Substitutions in a nanobody against a Campylobacter DUF1287 protein

The target was a DUF1287 domain-containing protein from Campylobacter, possibly just one domain of it. Its site was a largely hydrophobic surface of strands and adjoining loops.

Target sequence: MKKAYKNIDNRLVFNIATYVQCTEFDVSDDTFLPGDIVTWMLPRNLPHIGVISDKFEGQTPLVIHNIGSGVQEENILYNYKITGHFRLK

Starting nanobody: QVQLQESGGGLVQAGGSLRLSCAASAASDEIILMGWYRQAPGKERAAAAAANLLGDTEAADSVKGRFTISRDNAKNTVYLQMNSLKPEDTAVYYCAARLLSNPFAVYWGQGTQVTVSS

This is the structural model for those sequences.
């Protein structure tokens, strides 16, 4: 009885996360769709991650990312070396 | 980690309305997308409507003009106003969230049944 209540309580408290299948694109691929995940290497070998927006500045999509002071939507896609490009299925 | 709490599902007559709510326990500046997916019997789960952190919204073509999503960042809550409901809107509706800290994962609510009778 106590074990059943503990298990039920745990399931009710936490939502289930799924890691969805994704397509990994070559870093030389220049086709970015909204919702794509991009990773960069910033100066001093700092990894960075962001998500492609559906908004553009010119022909370049904006990126939703966190700069330490909050989430921003900025034109930074090509400002640093892209190290990864992924799309969820 | 995030906790998602859904409410508002039920049985409604065709032409009627329902409002779904989903409250999240994560900070609003970490939740880059909150939205609603739906899964009708025998169908794959499909996006219905979503709102990003910056106030942009999208809706599937099949529900545009009938479903309106809104997001209250102060409460980490998303709402789905469903109007002019049709029997084909019958589905389990799942609240979903993507976090910037782990964008390879989708966090799901437990789902709420919406049934539209003719």
């Amino acid at each position: 009885m106590k074990k059943a209540y503990k298990n039920i309580d745990n399931r009710l408290v936490f939502n289930i996360a799924t890691y969805v299948q994704c397509t990994e694109f070559d870093v030389s691929d220049d086709t970015f769709l909204p919702g794509d995940i991009v990773t960069w290497m910033l100066p001093r070998n700092l990894p960075h991650i962001g998500v492609i927006s559906d908004k553009f500045e010119g022909q370049t999509p904006l990126v939703i990312h966190n700069i330490g002071s909050g989430v921003q939507e900025e034109n930074i896609l090509y400002n640093y070396k892209i190290t990864g490009h992924f799309r969820l299925k | 980690q995030v906790q998602l709490q859904e409410s508002g599902g039920g049985l409604v007559q065709a032409g009627g309305s329902l409002r779904l709510s989903c409250a999240a326990s994560a900070a609003s500046d970490e939740i880059i997308l909150m939205g609603w997916y739906r899964q009708a019997p025998g169908k794959e789960r499909a996006a219905a409507a979503a709102a990003n952190l910056l106030g942009d919204t999208e809706a599937a073509d099949s529900v545009k003009g009938r479903f309106t999503i809104s997001r209250d960042n102060a409460k980490n809550t998303v709402y789905l106003q469903m109007n002019s409901l049709k029997p084909e809107d019958t589905a389990v509706y799942y609240c979903a969230a993507r976090l910037l800290s782990n964008p390879f994962a989708v966090y799901w609510g437990q789902g709420t049944q919406v049934t539209v009778s003719s």

Every structure here, like each gain, loss or neutral effect, was a computational estimate and not a measurement. Numbering runs sequentially along each chain, without an antibody scheme. All substitutions were in the nanobody, and each variant was compared with the parent sequence, meaning the best design up to that point.

1. L53->F + Y107->W. In CDR2, L53 had no stable contact, while Y107 in CDR3 rested on target A17. Predicted binding was essentially unchanged, and the parent sequence stayed. F53 reached target I64 and V71, and W107 spread over N15, I16 and A17. Nanobody Q3 lost its hydrogen bond to the target V13 backbone, which may have offset the extra packing.

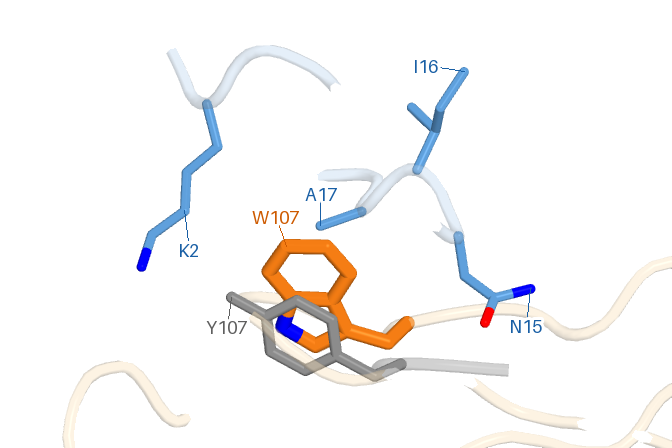
Y107->W near target N15, I16 and A17, with the old side chain gray, the new one orange and target residues blue. Throughout, dashed lines are the polar contacts of just the one model drawn; the text follows the consensus of the predictions, so the two can differ.

2. N102->S + Y107->R. CDR3 residue N102 lay against target Y19 and hydrogen-bonded to it, and Y107 touched A17. Predicted binding was weaker, with no reliable pose. Serine may have been too short to reach Y19, or arginine poorly suited to a nonpolar contact.

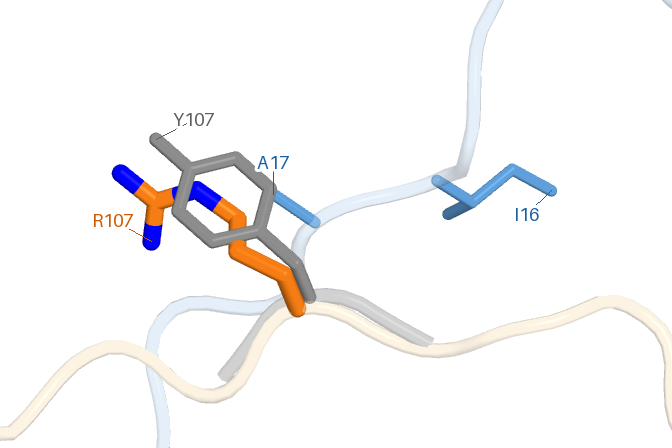
Y107->R beside target I16 and A17, overlaid on the parent's pose.

3. I32->M + R98->E. I32 in CDR1 contacted target V51, and R98 in CDR3 lay along L88. The calculation disfavored the pair and could not place it confidently. Glutamate reversed the charge and shortened the chain available to cover L88, a plausible cost, though the flexible methionine could also have mattered.

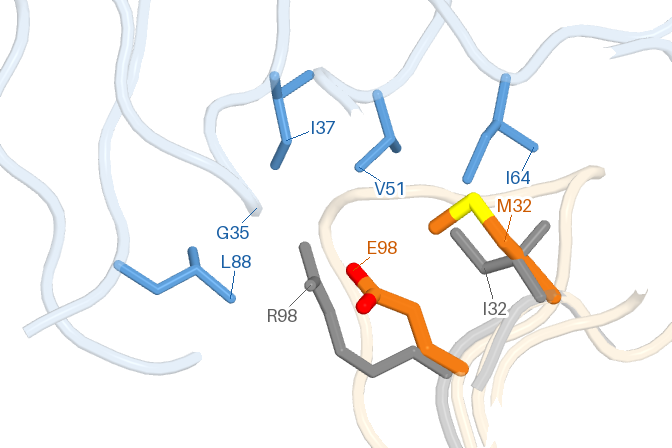
R98->E + I32->M near target V51 and L88, overlaid on the parent's pose.

4. L53->I + P103->F. L53 had no regular partner, whereas P103 in CDR3 sat against target I37 and I49. Predicted binding was reduced, and the pose was uncertain. Proline offers a compact nonpolar surface and restrains the backbone, and phenylalanine would have done neither.

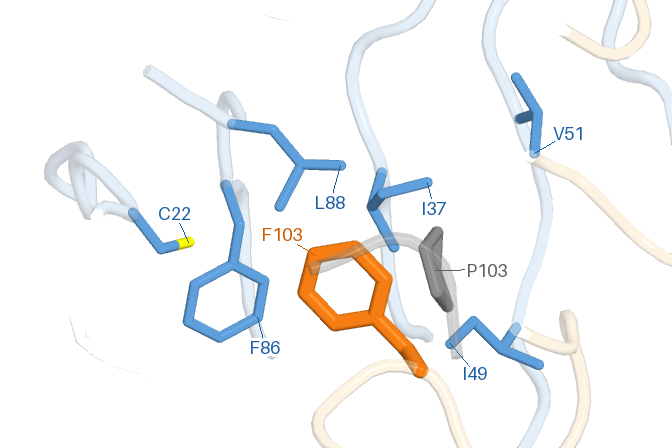
P103->F among target I37, I49, V51 and F86.

5. N52->T + Y107->F. N52 in CDR2 made no lasting target contact, and Y107 leaned on A17. This variant had weaker predicted binding and no dependable pose. The contacts did not explain why, as phenylalanine retained the aromatic ring.

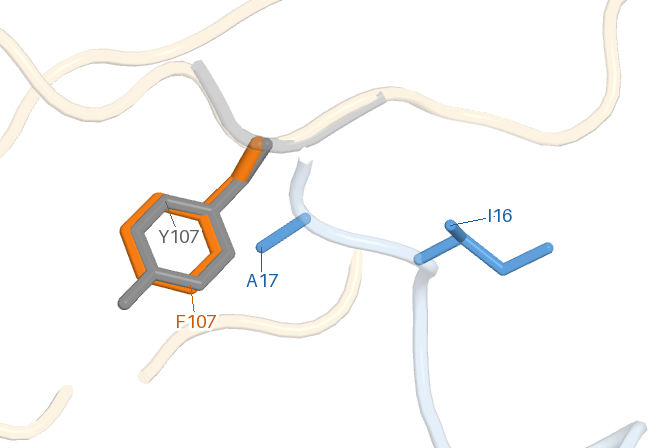
Y107->F next to target I16 and A17, overlaid on the parent's pose.

6. N52->M + P103->Y. N52 lacked a steady partner, while P103 met target I37 and I49. The variant was disfavored by the calculation, which found no convincing complex. Tyrosine may have crowded the isoleucines, or N52 may have been supporting its own loop.

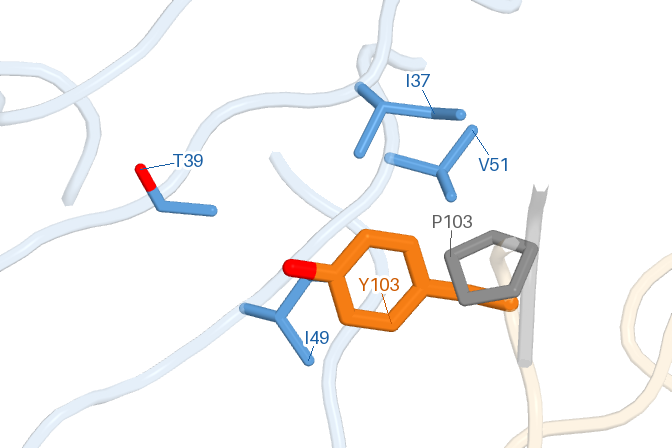
P103->Y near target I37, I49 and V51, overlaid on the parent's pose.

7. L53->I + P103->L. This repeated the isoleucine at the largely unengaged position 53 and put leucine where proline touched target I37 and I49. Predicted binding was reduced, without a trustworthy pose. Hydrophobicity alone apparently could not replace proline's shape, although P103 was never changed by itself.

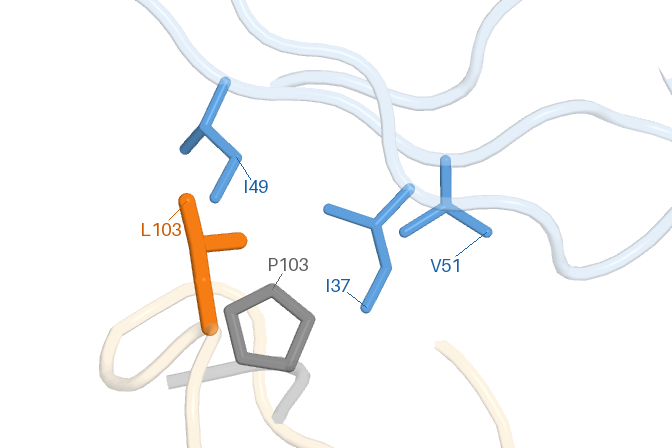
P103->L by target I37, I49 and V51, overlaid on the parent's pose.

8. E58->R + V106->R. E58 in CDR2 had no consistent contact, and V106 in CDR3 formed a backbone-to-backbone hydrogen bond with target T18. Binding was predicted to be weaker, and the placement was unresolved. Arginine can make the same backbone bond, so bulk or added positive charge was a likelier cause.

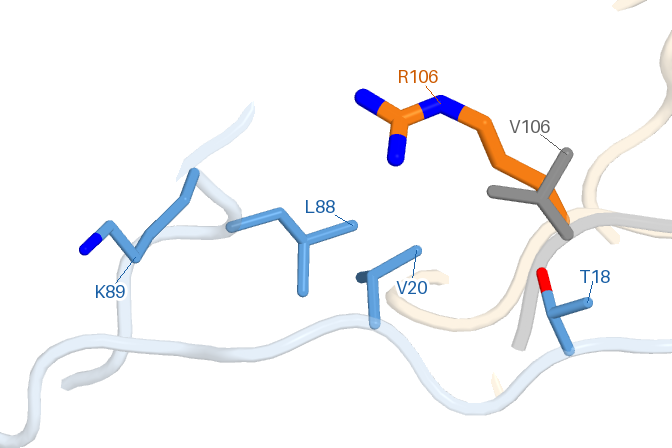
V106->R near target T18, V20 and K89, overlaid on the parent's pose.

9. A105->L + Y107->F. These CDR3 residues touched target Y19 and A17, respectively. Predicted binding improved, and the variant became the parent sequence. L105 and F107 kept those partners, although the hydrogen bonds from nanobody Q3 to V13 and N102 to Y19 disappeared. Leucine probably covered the Y19 ring better than alanine. Y107->F had also been in variant 5, so its accompanying substitution seemed to matter.

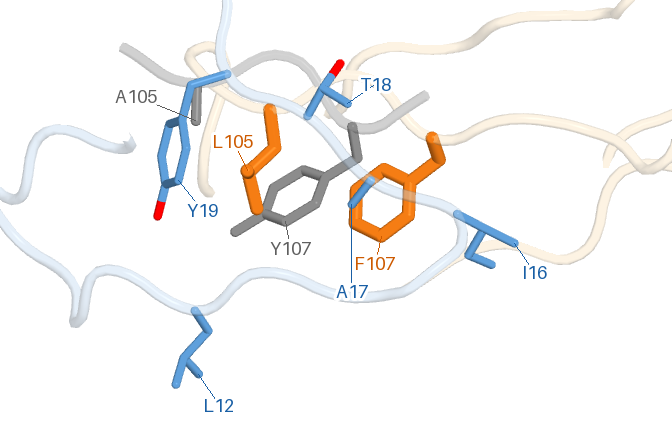
A105->L + Y107->F against target A17, T18 and Y19.

10. L105->Y + V106->W. L105 contacted target Y19, and V106 paired with the T18 backbone. The calculation disfavored this variant and gave no secure pose. Adjacent large rings may have disturbed the close approach that backbone pairing requires.

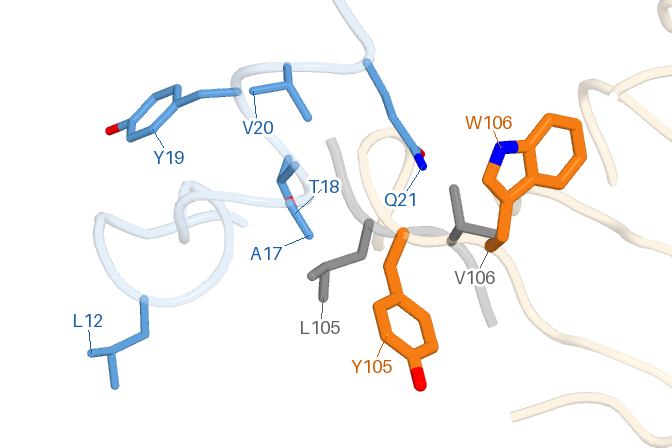
L105->Y + V106->W near target T18, Y19 and V20.

11. L54->E + F104->V. In this parent sequence, CDR2 residue L54 touched target D54. F104 in CDR3 nestled among target Y19, C22, I37, I49 and F86, with a backbone hydrogen bond to V20. Predicted binding was much weaker, and no pose was credible. Valine probably underfilled that pocket, while glutamate may have been repelled by the aspartate.

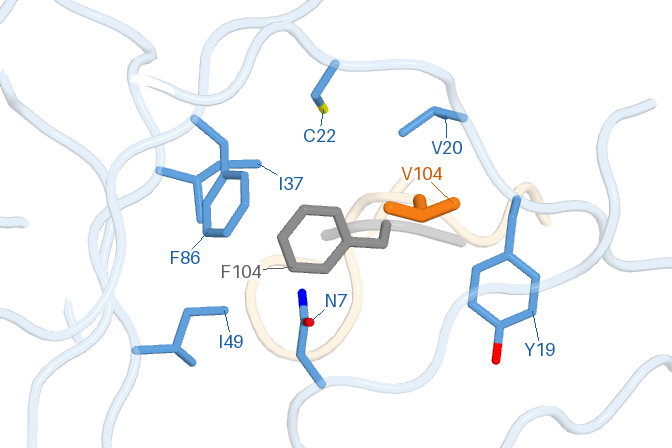
F104->V amid target Y19, C22, I37, I49 and F86, overlaid on the parent's pose.

12. L54->A + F104->T. These replaced the same leucine beside target D54 and the phenylalanine in the hydrophobic pocket. Predicted binding was sharply reduced, leaving the pose in doubt. With no charge added, repulsion could not explain this result. Lost nonpolar bulk at either or both positions fitted both this variant and variant 11.

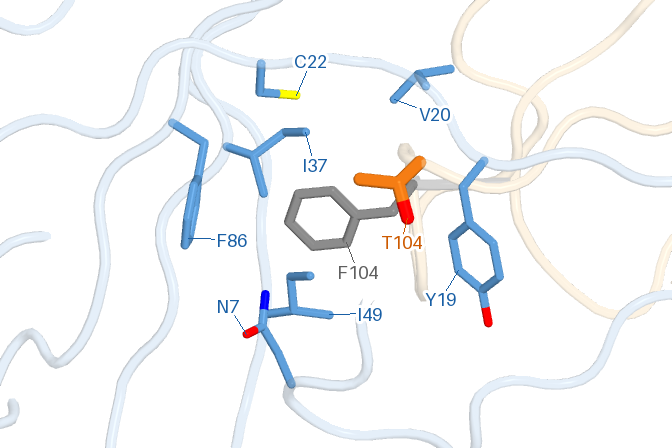
F104->T amid target Y19, C22, I37, I49 and F86, overlaid on the parent's pose.

13. D29->E + L54->F. D29 in CDR1 only grazed target N66, and L54 lay against target D54. Predicted binding was much stronger, so both substitutions were carried forward. E29 had no stable contact, but F54 covered target P34, I52, S53, D54 and I64. Elsewhere, nanobody L33 met L88, framework Y37 hydrogen-bonded to the K89 backbone, and N102 regained its bond to Y19. The ring's broad packing was the likelier cause, though it was not tested alone.

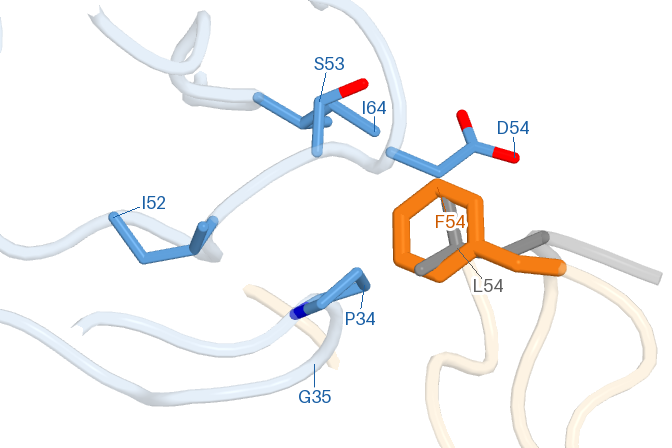
L54->F near target P34, I52, S53, D54 and I64.

14. L53->Q + R98->K. L53 brushed target I64, and R98 rested on L88. The pair was strongly disfavored by the calculation, with no settled pose. Lysine preserved the charge, so arginine's flat guanidinium group may have mattered, as variant 3 also allowed. A polar glutamine near I64 was another possible cost.

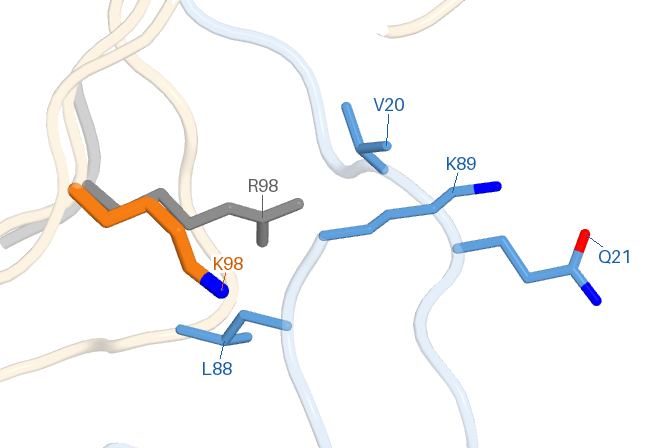
R98->K near target L88 and K89, overlaid on the parent's pose.

15. E30->I + S101->D. E30 in CDR1 had no persistent contact, and S101 in CDR3 only skimmed target I49. Predicted binding was stronger, making this the new parent sequence. I30 settled against target V71, D101 hydrogen-bonded to N66, and nanobody Q3 gained contact with L12. Both substitutions plausibly helped, one matching a nonpolar surface and the other supplying a hydrogen-bond acceptor.

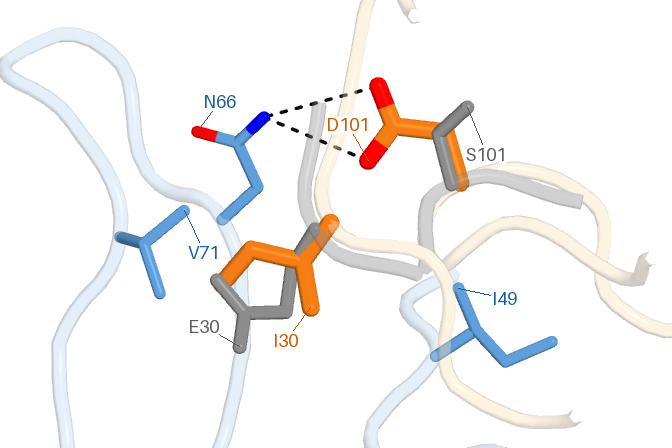
E30->I + S101->D with target I49, N66 and V71.

16. I32->Y + F54->S. I32 touched target V51, and F54 spanned P34, I52, S53, D54 and I64. Predicted binding was greatly reduced, and the complex could not be modelled with confidence. Serine presumably left that patch uncovered, and tyrosine may have been too large beside V51.

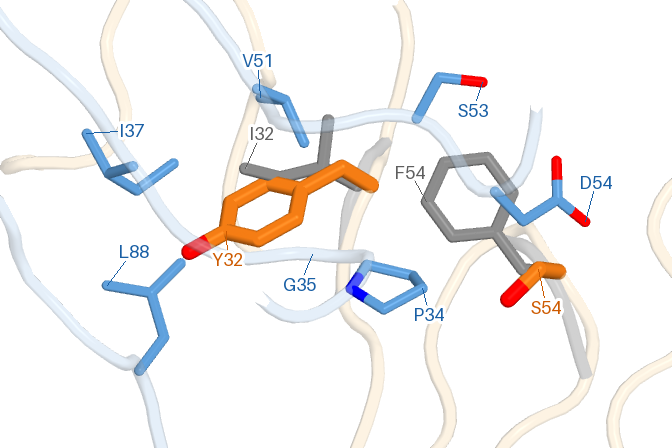
I32->Y + F54->S near target P34, V51, S53 and D54, overlaid on the parent's pose.

17. F54->D + L105->S. F54 occupied the same patch, while L105 now lay across target A17, T18 and Y19. The result was far weaker predicted binding and no reliable pose. Both substitutions removed hydrophobic surface, and the new aspartate may also have repelled target D54.

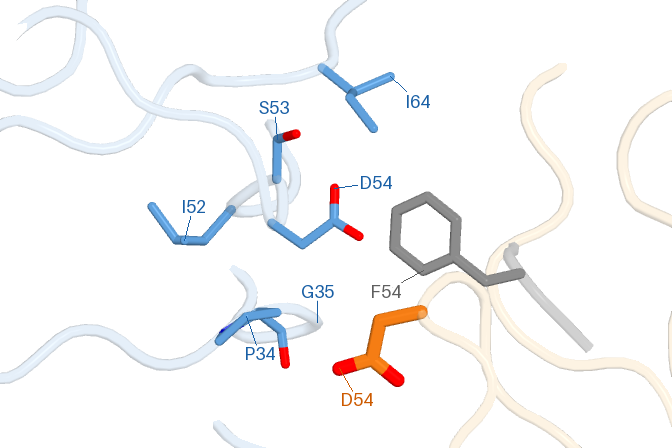
F54->D near target P34, I52, S53, D54 and I64.

The best design was variant 15, which carried D29->E + E30->I + L54->F + S101->D + A105->L + Y107->F. Its modelled interface was confident, and its predicted binding was much stronger than the starting nanobody's.

Final nanobody: QVQLQESGGGLVQAGGSLRLSCAASAASEIIILMGWYRQAPGKERAAAAAANLFGDTEAADSVKGRFTISRDNAKNTVYLQMNSLKPEDTAVYYCAARLLDNPFLVFWGQGTQVTVSS

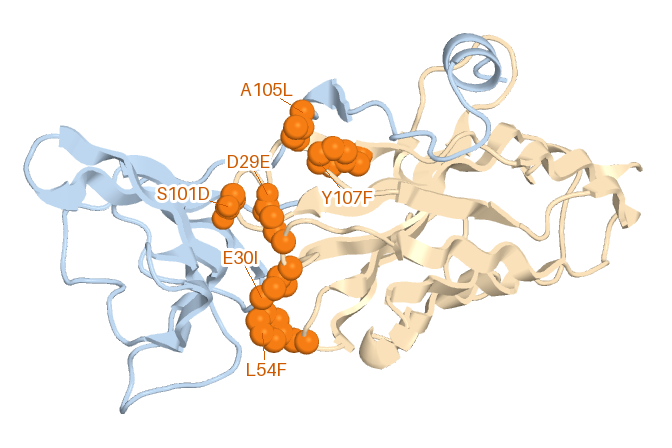
The final complex, with the target pale blue, the nanobody pale orange and side chains that differ from the start as orange spheres.

Overall, the predictions favored aromatic anchors at nanobody F104, in the pocket around target Y19, I37 and F86, and at F54, on the patch around P34 and I64. Around these they favored compact P103 against I37 and I49, and aliphatic I30, I32 and L105 against V71, V51 and Y19. Position 107 accommodated several aromatic residues over A17, and the unvaried L100 added packing on V51, I64, H65 and V71.

The favored design also made specific hydrogen bonds: nanobody D101 to target N66, N102 to Y19, and Y37 and R98 to the K89 backbone. The backbones of nanobody F104, V106 and W108 paired with target V20, T18 and I16. The calculations argued against small or polar residues at 54 and 104, bulky ones at 106, and replacing I32, N52, R98 or P103. Because substitutions always came in pairs, each of these single-position preferences remained an inference.